Substitutions at the interface of a nanobody with thioredoxin

A glutamate on a β-strand of the target, an alphaproteobacterial thioredoxin, is the most distinctive residue of this site: in the starting model, both CDR1 and CDR3 of the nanobody binder converge on it. All structures and changes in binding described here come from computation on predicted interfaces, and none is measured.

Target sequence: MSNLVSISDSDFEVQAIRSDLPVLLDFTASWCAPCKALLPALEDVAAAVAGRGRILKIDVDDNPDLAKRFEVRGVPTLILMKDGEVKERLMGQHSRGKLLAKFEQYIEEAN

Starting nanobody sequence: QVQLVESGGGLVQPGRSLRLSCAASGYLVRFMLVAWYRQAPGKQRELVASINILDRTEYADSVKGRFTISRDNGKNTVYLQMNSLKPEDTAVYYCNVGKKKYWGQGTQVTVSS

Computed backbone of the complex, before any changes:
């Protein structure tokens, strides 16, 4: 059971904008080795926040309009959203601990 | 943090138009859900229009077809174009971000013959 959900343009509004929970957007690509290296940390964070937050994967090749709207210039790019608004932007590699701490900051504000 | 300054209100006759502006600082409106609310004397503040980060808009039934919300990301400003104004549109208009967390000071719109 994976806690990482892949989304596209068609379900972005429902899954990210209208989410009652904080969401972390993982802008990624199939050719991106650093993105693959980040997956175990993202799976751990997703499991740790299950029911209180979500991680959504967005392939930039399949969703170029979303990548443009969020000004994604490279992958991986992580974007934290809450209440339909961008709150944090994280580029490159980040530790599981840092990602979790950032996520936890907005989980409490959601309540 | 975010600061919002509304402008463009005034006294106009019914049937005329006004354009309200909400200039933001501290955050980029491109990444926000921005809404216009209004409050008439003795009434509760009500949602008028909103625009999300995908540029999708929503309007109160009472203003559909007459009001248009838009965003200029280059000027970090959100607009409310109000056409065919009616006396019942008289209110203080507020812009809002952060799901009612951040508000401007408001701008008065009075529609009277």
């Amino acid at each position: 059971m994976s806690n990482l959900v892949s989304i596209s343009d068609s379900d972005f509004e429902v899954q990210a904008i209208r989410s009652d929970l904080p969401v972390l957007l993982d802008f990624t690509a199939s050719w991106c080795a650093p993105c693959k290296a980040l997956l175990p940390a993202l799976e751990d964070v997703a499991a740790a926040v299950a029911g209180r937050g979500r991680i959504l994967k967005i392939d930039v090749d399949d969703n170029p309009d979303l990548a443009k709207r969020f000004e994604v210039r490279g992958v991986p790019t992580l974007i934290l959203m809450k209440d339909g608004e961008v709150k944090e932007r994280l580029m490159g590699q980040h530790s599981r601990g840092k990602l979790l701490a950032k996520f936890e900051q907005y989980i409490e504000e959601a309540n | 943090q975010v600061q919002l300054v509304e402008s463009g209100g005034g006294l106009v006759q019914p049937g005329r138009s006004l354009r309200l502006s909400c200039a933001a600082s501290g955050y980029l409106v491109r990444f926000m859900l921005v809404a216009w609310y209004r409050q008439a004397p003795g009434k509760q503040r009500e949602l008028v229009a909103s625009i999300n980060i995908l540029d999708r808009t929503e309007y109160a039934d009472s203003v559909k077809g007459r009001f248009t919300i838009s965003r200029d990301n280059g000027k970090n400003t959100v607009y409310l174009q109000m056409n065919s104004l009616k006396p019942e549109d008289t209110a203080v208009y507020y812009c809002n971000v952060g799901k009612k967390k951040y508000w401007g000071q408001g701008t008065q719109v009075t529609v009277s013959s």

Numbering runs sequentially along each chain and follows no antibody scheme. The glutamate is target Glu85, next to Val86. Nearby, the target presents a hydrophobic patch of Phe12, Ile17, Phe70 and Met81, covered by CDR2, and the charged residues Glu13, Arg18, Arg69, Glu71, Asp83 and Arg89. Substitutions are always in the binder, and each variant is compared with the parent sequence, meaning the best design up to that point.

Variant 1 is Phe31Val + Leu33Val + Leu54Asp. In CDR1, Phe31 rests on target Val86 and pairs with it backbone to backbone, while the Leu33 backbone hydrogen-bonds to Glu85. In CDR2, Leu54 lies against target Phe12 and Glu13. These substitutions bring a predicted decline in binding, and the parent sequence stays. No reliable complex emerges. An aspartate probably suits neither an aromatic neighbour nor an acidic one, although the valines may also contribute.

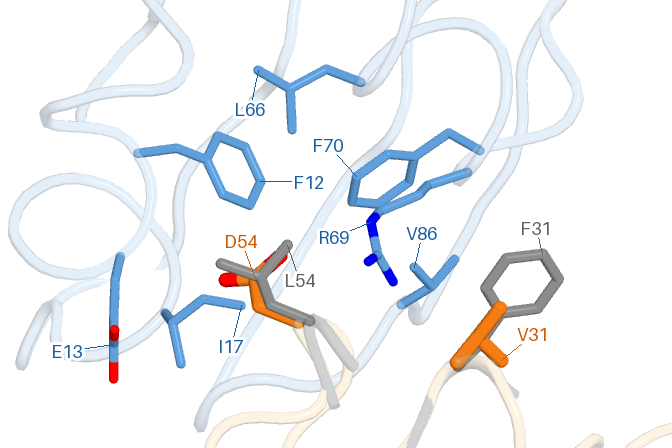
Phe31Val and Leu54Asp overlaid on the parent's pose near target Phe12, Glu13 and Val86, with old side chains gray, new ones orange and target residues blue. Dashes in these pictures mark polar contacts in a single prediction; the text counts only contacts that most of the models share.

Variant 2 is Val97His, in CDR3, where the valine only grazes target Glu85. The predicted verdict for binding is a large improvement, and this becomes the parent sequence. His97 lies against Glu85 and hydrogen-bonds to it. A longer, polar side chain likely gives the carboxylate a partner that valine cannot, outweighing the lost packing of binder Lys99 on target Asp83.

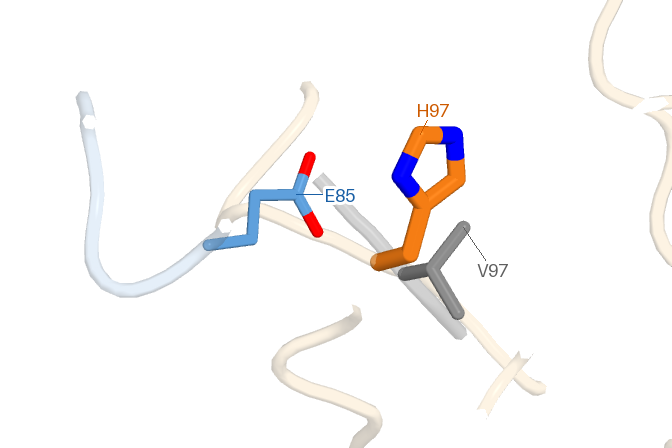
Val97His beside target Glu85.

Variant 3 is Ile53Val, in CDR2. Ile53 contacts target Ile17, Phe70 and Met81, and its backbone hydrogen-bonds to Arg69. The substitution leaves predicted affinity about the same and is not carried forward. Val53 still reaches Ile17 and Phe70 but loses Met81, and the Arg69 bond passes to the backbone of binder Leu54. The extra carbon of isoleucine appears dispensable.

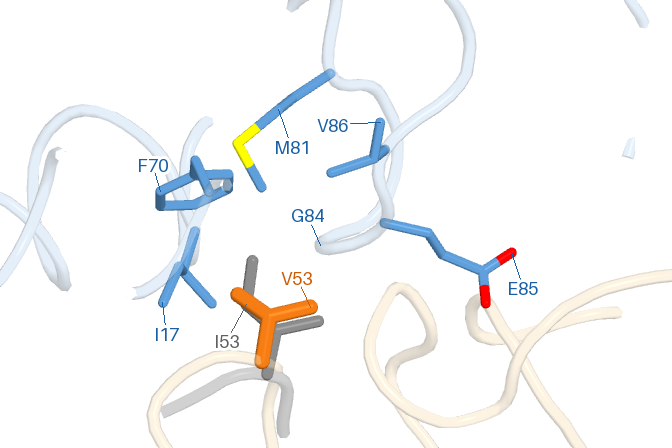
Ile53Val among target Ile17, Phe70 and Met81.

Variant 4 is Tyr27His + Phe31Asp, both in CDR1. Each original residue packs against target Val86 and hydrogen-bonds to its backbone. This variant is predicted to bind better and becomes the parent sequence. His27 keeps the hydrogen bond without the packing, while Asp31 preserves the Val86 contacts and adds a salt bridge to target Arg89. That charge pairing is a plausible source of the gain, but the substitutions are not tested separately.

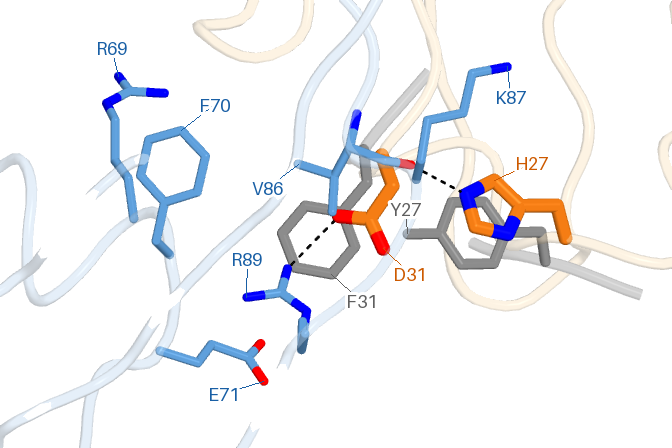
Phe31Asp and Tyr27His near target Val86 and Arg89.

Variant 5 returns to Ile53Val in the new parent, where Ile53 still touches target Ile17, Phe70 and Met81. The result is no real shift in computed binding, so isoleucine stays. Valine again gives up Met81 and keeps the others, suggesting that this residue of the patch contributes little.

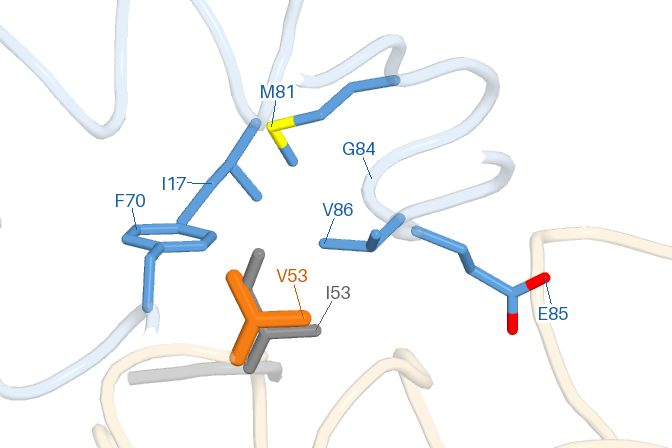
Ile53Val with target Ile17, Phe70 and Met81.

Variant 6 is Asp31Val + Ile53Leu. Asp31 engages target Val86 and Arg89, and Ile53 sits on the hydrophobic patch. The modelled verdict is severe impairment, and the parent sequence is retained. The binder has no dependable placement. Valine cannot form the Arg89 salt bridge, and leucine's different branching may fit the patch poorly, so either could be responsible.

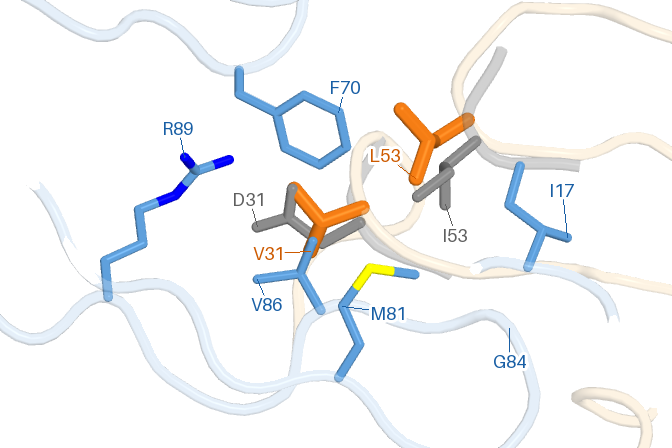
Ile53Leu and Asp31Val overlaid on the parent's pose near target Ile17, Phe70, Val86 and Arg89.

Variant 7 is Asp31Val + Leu33Asn. It replaces the partner of target Arg89 along with a leucine that rests on Gly84 and bonds through its backbone to Glu85. Introducing the pair sharply lowers predicted affinity, and it is discarded. The complex is again too uncertain to interpret. Val31 is common to variants 1, 6 and 7, which makes it a suspect, though it never appears alone.

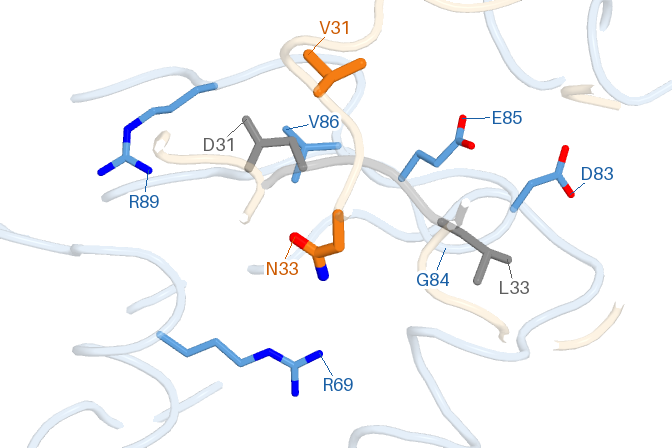
Asp31Val and Leu33Asn near target Gly84, Glu85, Val86 and Arg89.

Variant 8 is Leu33Tyr + Asp55Arg + His97Tyr. Leu33 and His97 both engage target Glu85, while Asp55 in CDR2 lies at the edge of contact with Arg69. The variant is expected to bind far worse and is dropped. With no trustworthy model, the cause is conjectural: the tyrosines may crowd Glu85, and Arg55 would put a positive charge near target Arg69.

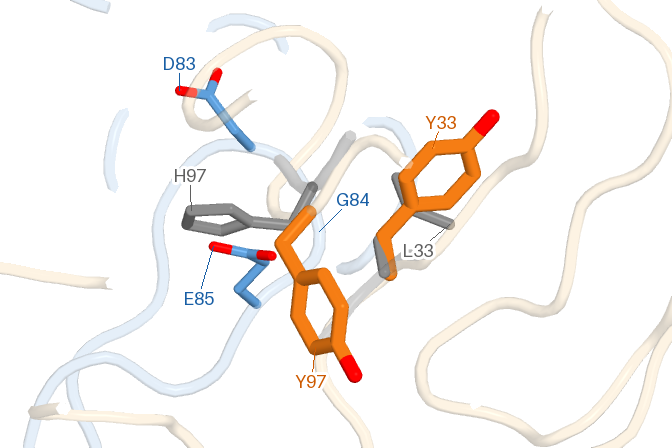
Leu33Tyr and His97Tyr overlaid on the parent's pose near target Asp83, Gly84 and Glu85.

Variant 9 is Ile53Lys + Asp55Gly, replacing a contact with target Ile17, Phe70 and Met81 and a marginal one with Arg69. What follows is a steep decline in predicted binding, and the parent sequence stands. No convincing arrangement is found. Burying lysine against a hydrophobic surface is probably costly, and glycine may also loosen the loop.

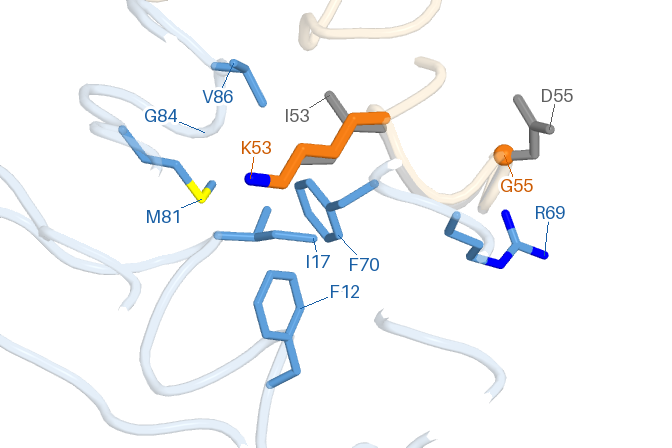
Ile53Lys and Asp55Gly overlaid on the parent's pose near target Ile17, Arg69, Phe70 and Met81.

Variant 10 is Arg30His + Leu33His + Ile53Val. Arg30 in CDR1 forms a salt bridge with target Glu71 but also lies near the like-charged Arg89. Leu33 contacts Gly84 and Glu85, and Ile53 the hydrophobic patch. The computed verdict is improvement, and all three substitutions enter the parent sequence. His30 packs against Arg69 and Glu71 and hydrogen-bonds to both the side chain and backbone of Arg69. His33 keeps the backbone bond to Glu85, while Val53 touches Ile17 and makes a backbone bond to Arg69. Since Ile53Val alone was neutral, the histidines are the likelier contributors, perhaps through the new Arg69 bonds and relief of repulsion from Arg89.

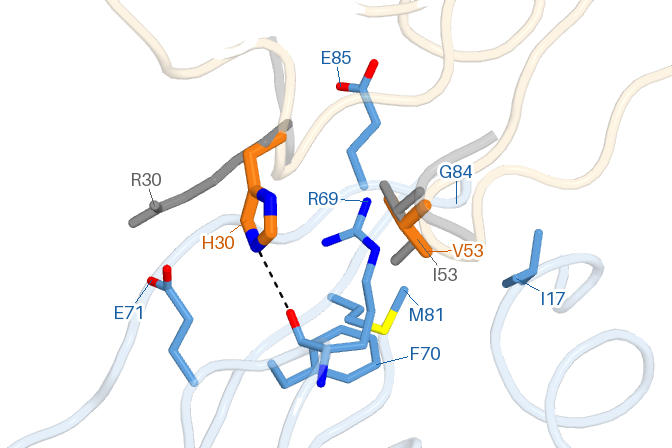
Ile53Val and Arg30His near target Ile17, Arg69 and Glu71.

Variant 11 is Asp31Phe + Val53Ile, restoring two starting residues. Asp31 contacts target Val86 and Arg89, and Val53 contacts Ile17 and Arg69. The reversions greatly lower predicted affinity and are not kept. The binder's position becomes uncertain. Losing the Arg89 salt bridge may matter, but earlier models accommodate both residues, so the contacts do not explain the size of the drop.

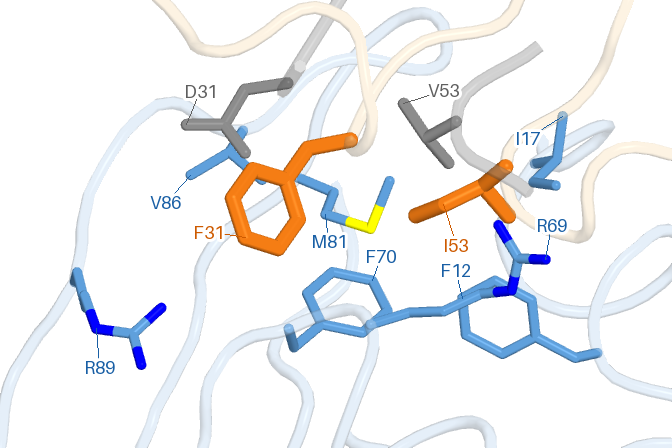
Val53Ile and Asp31Phe near target Ile17, Phe70, Val86 and Arg89.

Variant 12 is Asp31Glu + Asp55Gln + Gly98Lys. In this parent, Asp31 and Asp55 form salt bridges with target Arg89 and Arg69, respectively, and the Gly98 backbone in CDR3 hydrogen-bonds to Glu85. The variant is modelled to bind much worse and is set aside. Glu31 keeps the aspartate's contacts, but Gln55 only brushes Arg69, and Lys98 only skims Asp83 and Glu85. Binder His30 also loses side-chain contact with Arg69. The damage therefore more likely comes from neutralizing position 55 or placing a side chain at 98.

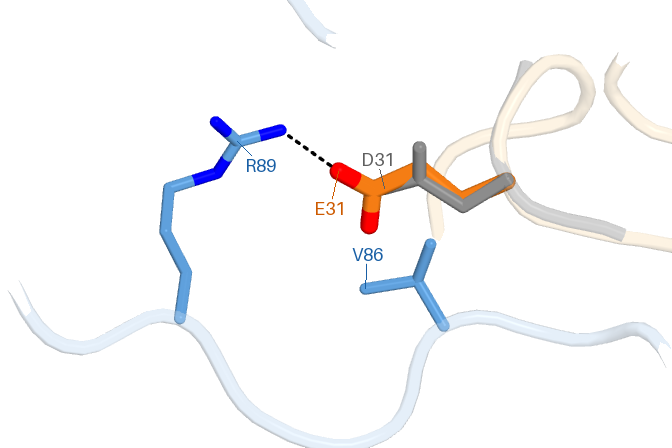
Asp31Glu beside target Val86 and Arg89.

Variant 13 is Asp31Phe + His33Asn. Asp31 pairs with target Val86 and Arg89, and the His33 backbone with Glu85. The result is a decline in predicted binding, leaving the parent sequence unchanged. Asn33 keeps the backbone bond and touches Gly84, while Phe31 packs against Phe70, Glu71 and Val86. The added packing apparently cannot offset the missing Arg89 salt bridge and the loss of binder His30's hydrogen bonds to Arg69.

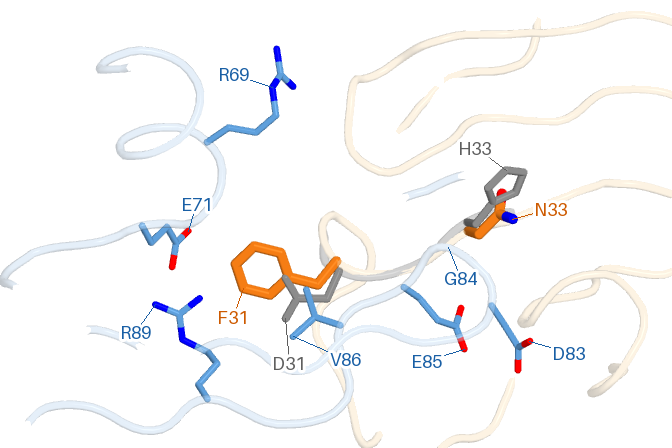
Asp31Phe and His33Asn near target Glu71, Glu85, Val86 and Arg89.

Variant 14 is Asn52Trp + Leu54Trp, in CDR2. Both original residues lie against target Ile17, and Leu54 also touches Phe12. The predicted verdict is strong impairment, and the variant is not retained. No credible complex forms in the model, perhaps because the loop has too little room for these large rings against the patch.

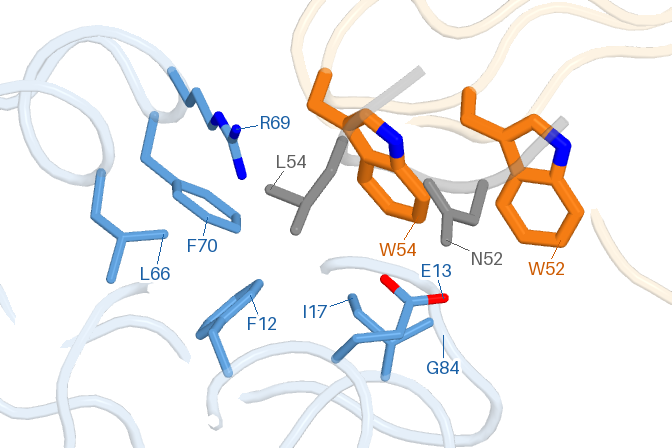
Leu54Trp and Asn52Trp overlaid on the parent's pose near target Phe12, Glu13 and Ile17.

Variant 15 is Asp31His alone, at the position that contacts target Val86 and Arg89. The substitution lowers computed affinity, so aspartate stays. His31 preserves the Val86 contacts and hydrogen-bonds to Glu71, but the salt bridge disappears, as do binder His30's hydrogen bonds to Arg69. This isolated change suggests that aspartate both pairs with Arg89 and helps keep its neighbour in position.

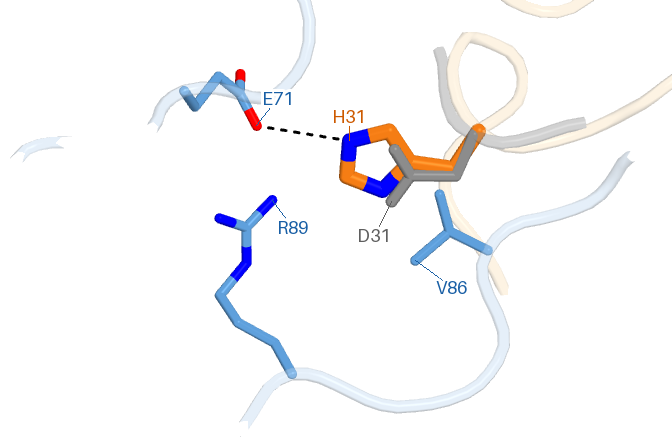
Asp31His with target Glu71, Val86 and Arg89.

Variant 16 is Asn52Thr + Val53Ile. Both parent residues touch target Ile17, and the Val53 backbone bonds to Arg69. The variant is predicted to bind worse and is not adopted. Thr52 keeps the Ile17 contact and Ile53 regains Phe70 and Met81, but binder Asp55 loses its salt bridge to Arg69. As isoleucine and valine were interchangeable earlier, threonine may be unsettling the loop, though it is not isolated here.

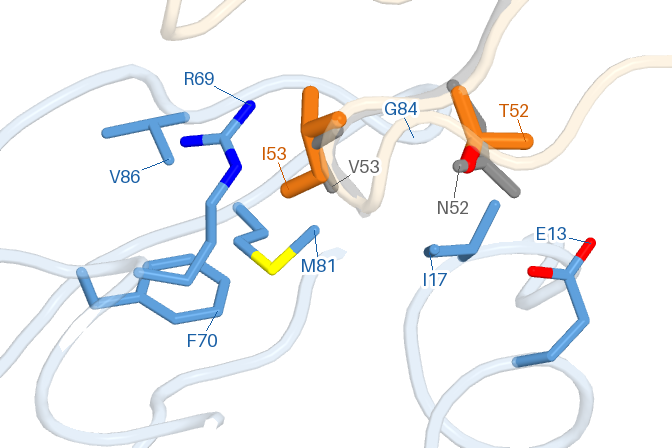
Val53Ile and Asn52Thr near target Ile17, Arg69, Phe70 and Met81.

Variant 17 is Asn52Ala, shortening a side chain that rests on target Ile17. It produces a large decline in predicted binding, and the parent sequence remains. The model cannot place the binder with confidence. The Ile17 contact alone hardly explains this. Asparagine may also support the shape of CDR2, which would fit the results with threonine and tryptophan.

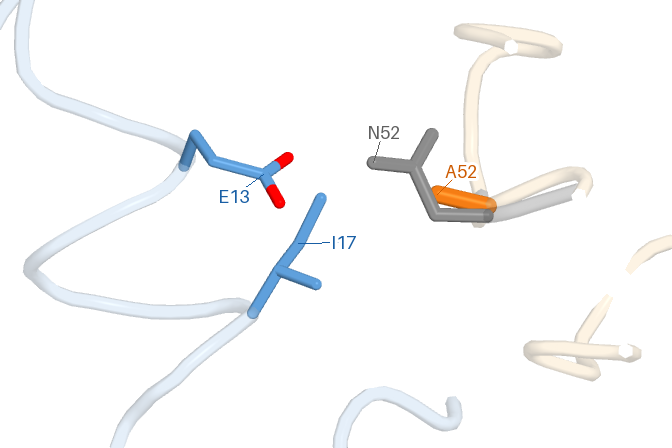
Asn52Ala near target Glu13 and Ile17.

The best design overall is variant 10, carrying Tyr27His + Arg30His + Phe31Asp + Leu33His + Ile53Val + Val97His. Its interface is modelled with confidence, and it is predicted to bind far better than the starting nanobody.

Final nanobody sequence: QVQLVESGGGLVQPGRSLRLSCAASGHLVHDMHVAWYRQAPGKQRELVASINVLDRTEYADSVKGRFTISRDNGKNTVYLQMNSLKPEDTAVYYCNHGKKKYWGQGTQVTVSS

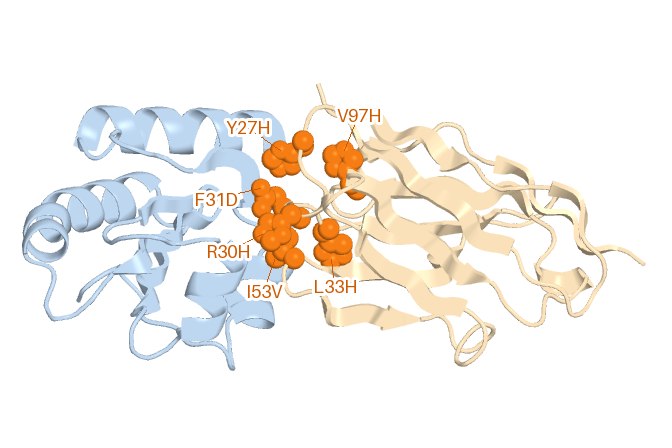
The whole final complex, with the target pale blue, the binder pale orange and side chains that differ from the start shown as orange spheres.

The predictions favor a binder that meets the target's Glu85–Val86 strand with hydrogen bonds. Histidine at binder position 97, facing Glu85, gives the clearest single gain, alongside backbone bonds from His33 and Gly98. Position 31 does best with aspartate, which pairs with the Val86 backbone and reaches Arg89, while His27 also bonds to Val86. Target Arg69 is well served by histidine at 30 and aspartate at 55. Over Phe12 and Ile17, the models favor asparagine at 52, valine or isoleucine at 53 and leucine at 54, with binder Arg56, Glu58 and Lys101 forming peripheral salt bridges to target Glu13, Arg18 and Asp83.

The firmest changes to avoid are Asn52Ala and Asp31His, each predicted to weaken binding on its own. Evidence from combined substitutions also argues against other uncharged replacements for Asp31, charges or tryptophans on the hydrophobic patch, loss of the acid at 55, and tyrosine or lysine crowded around Glu85.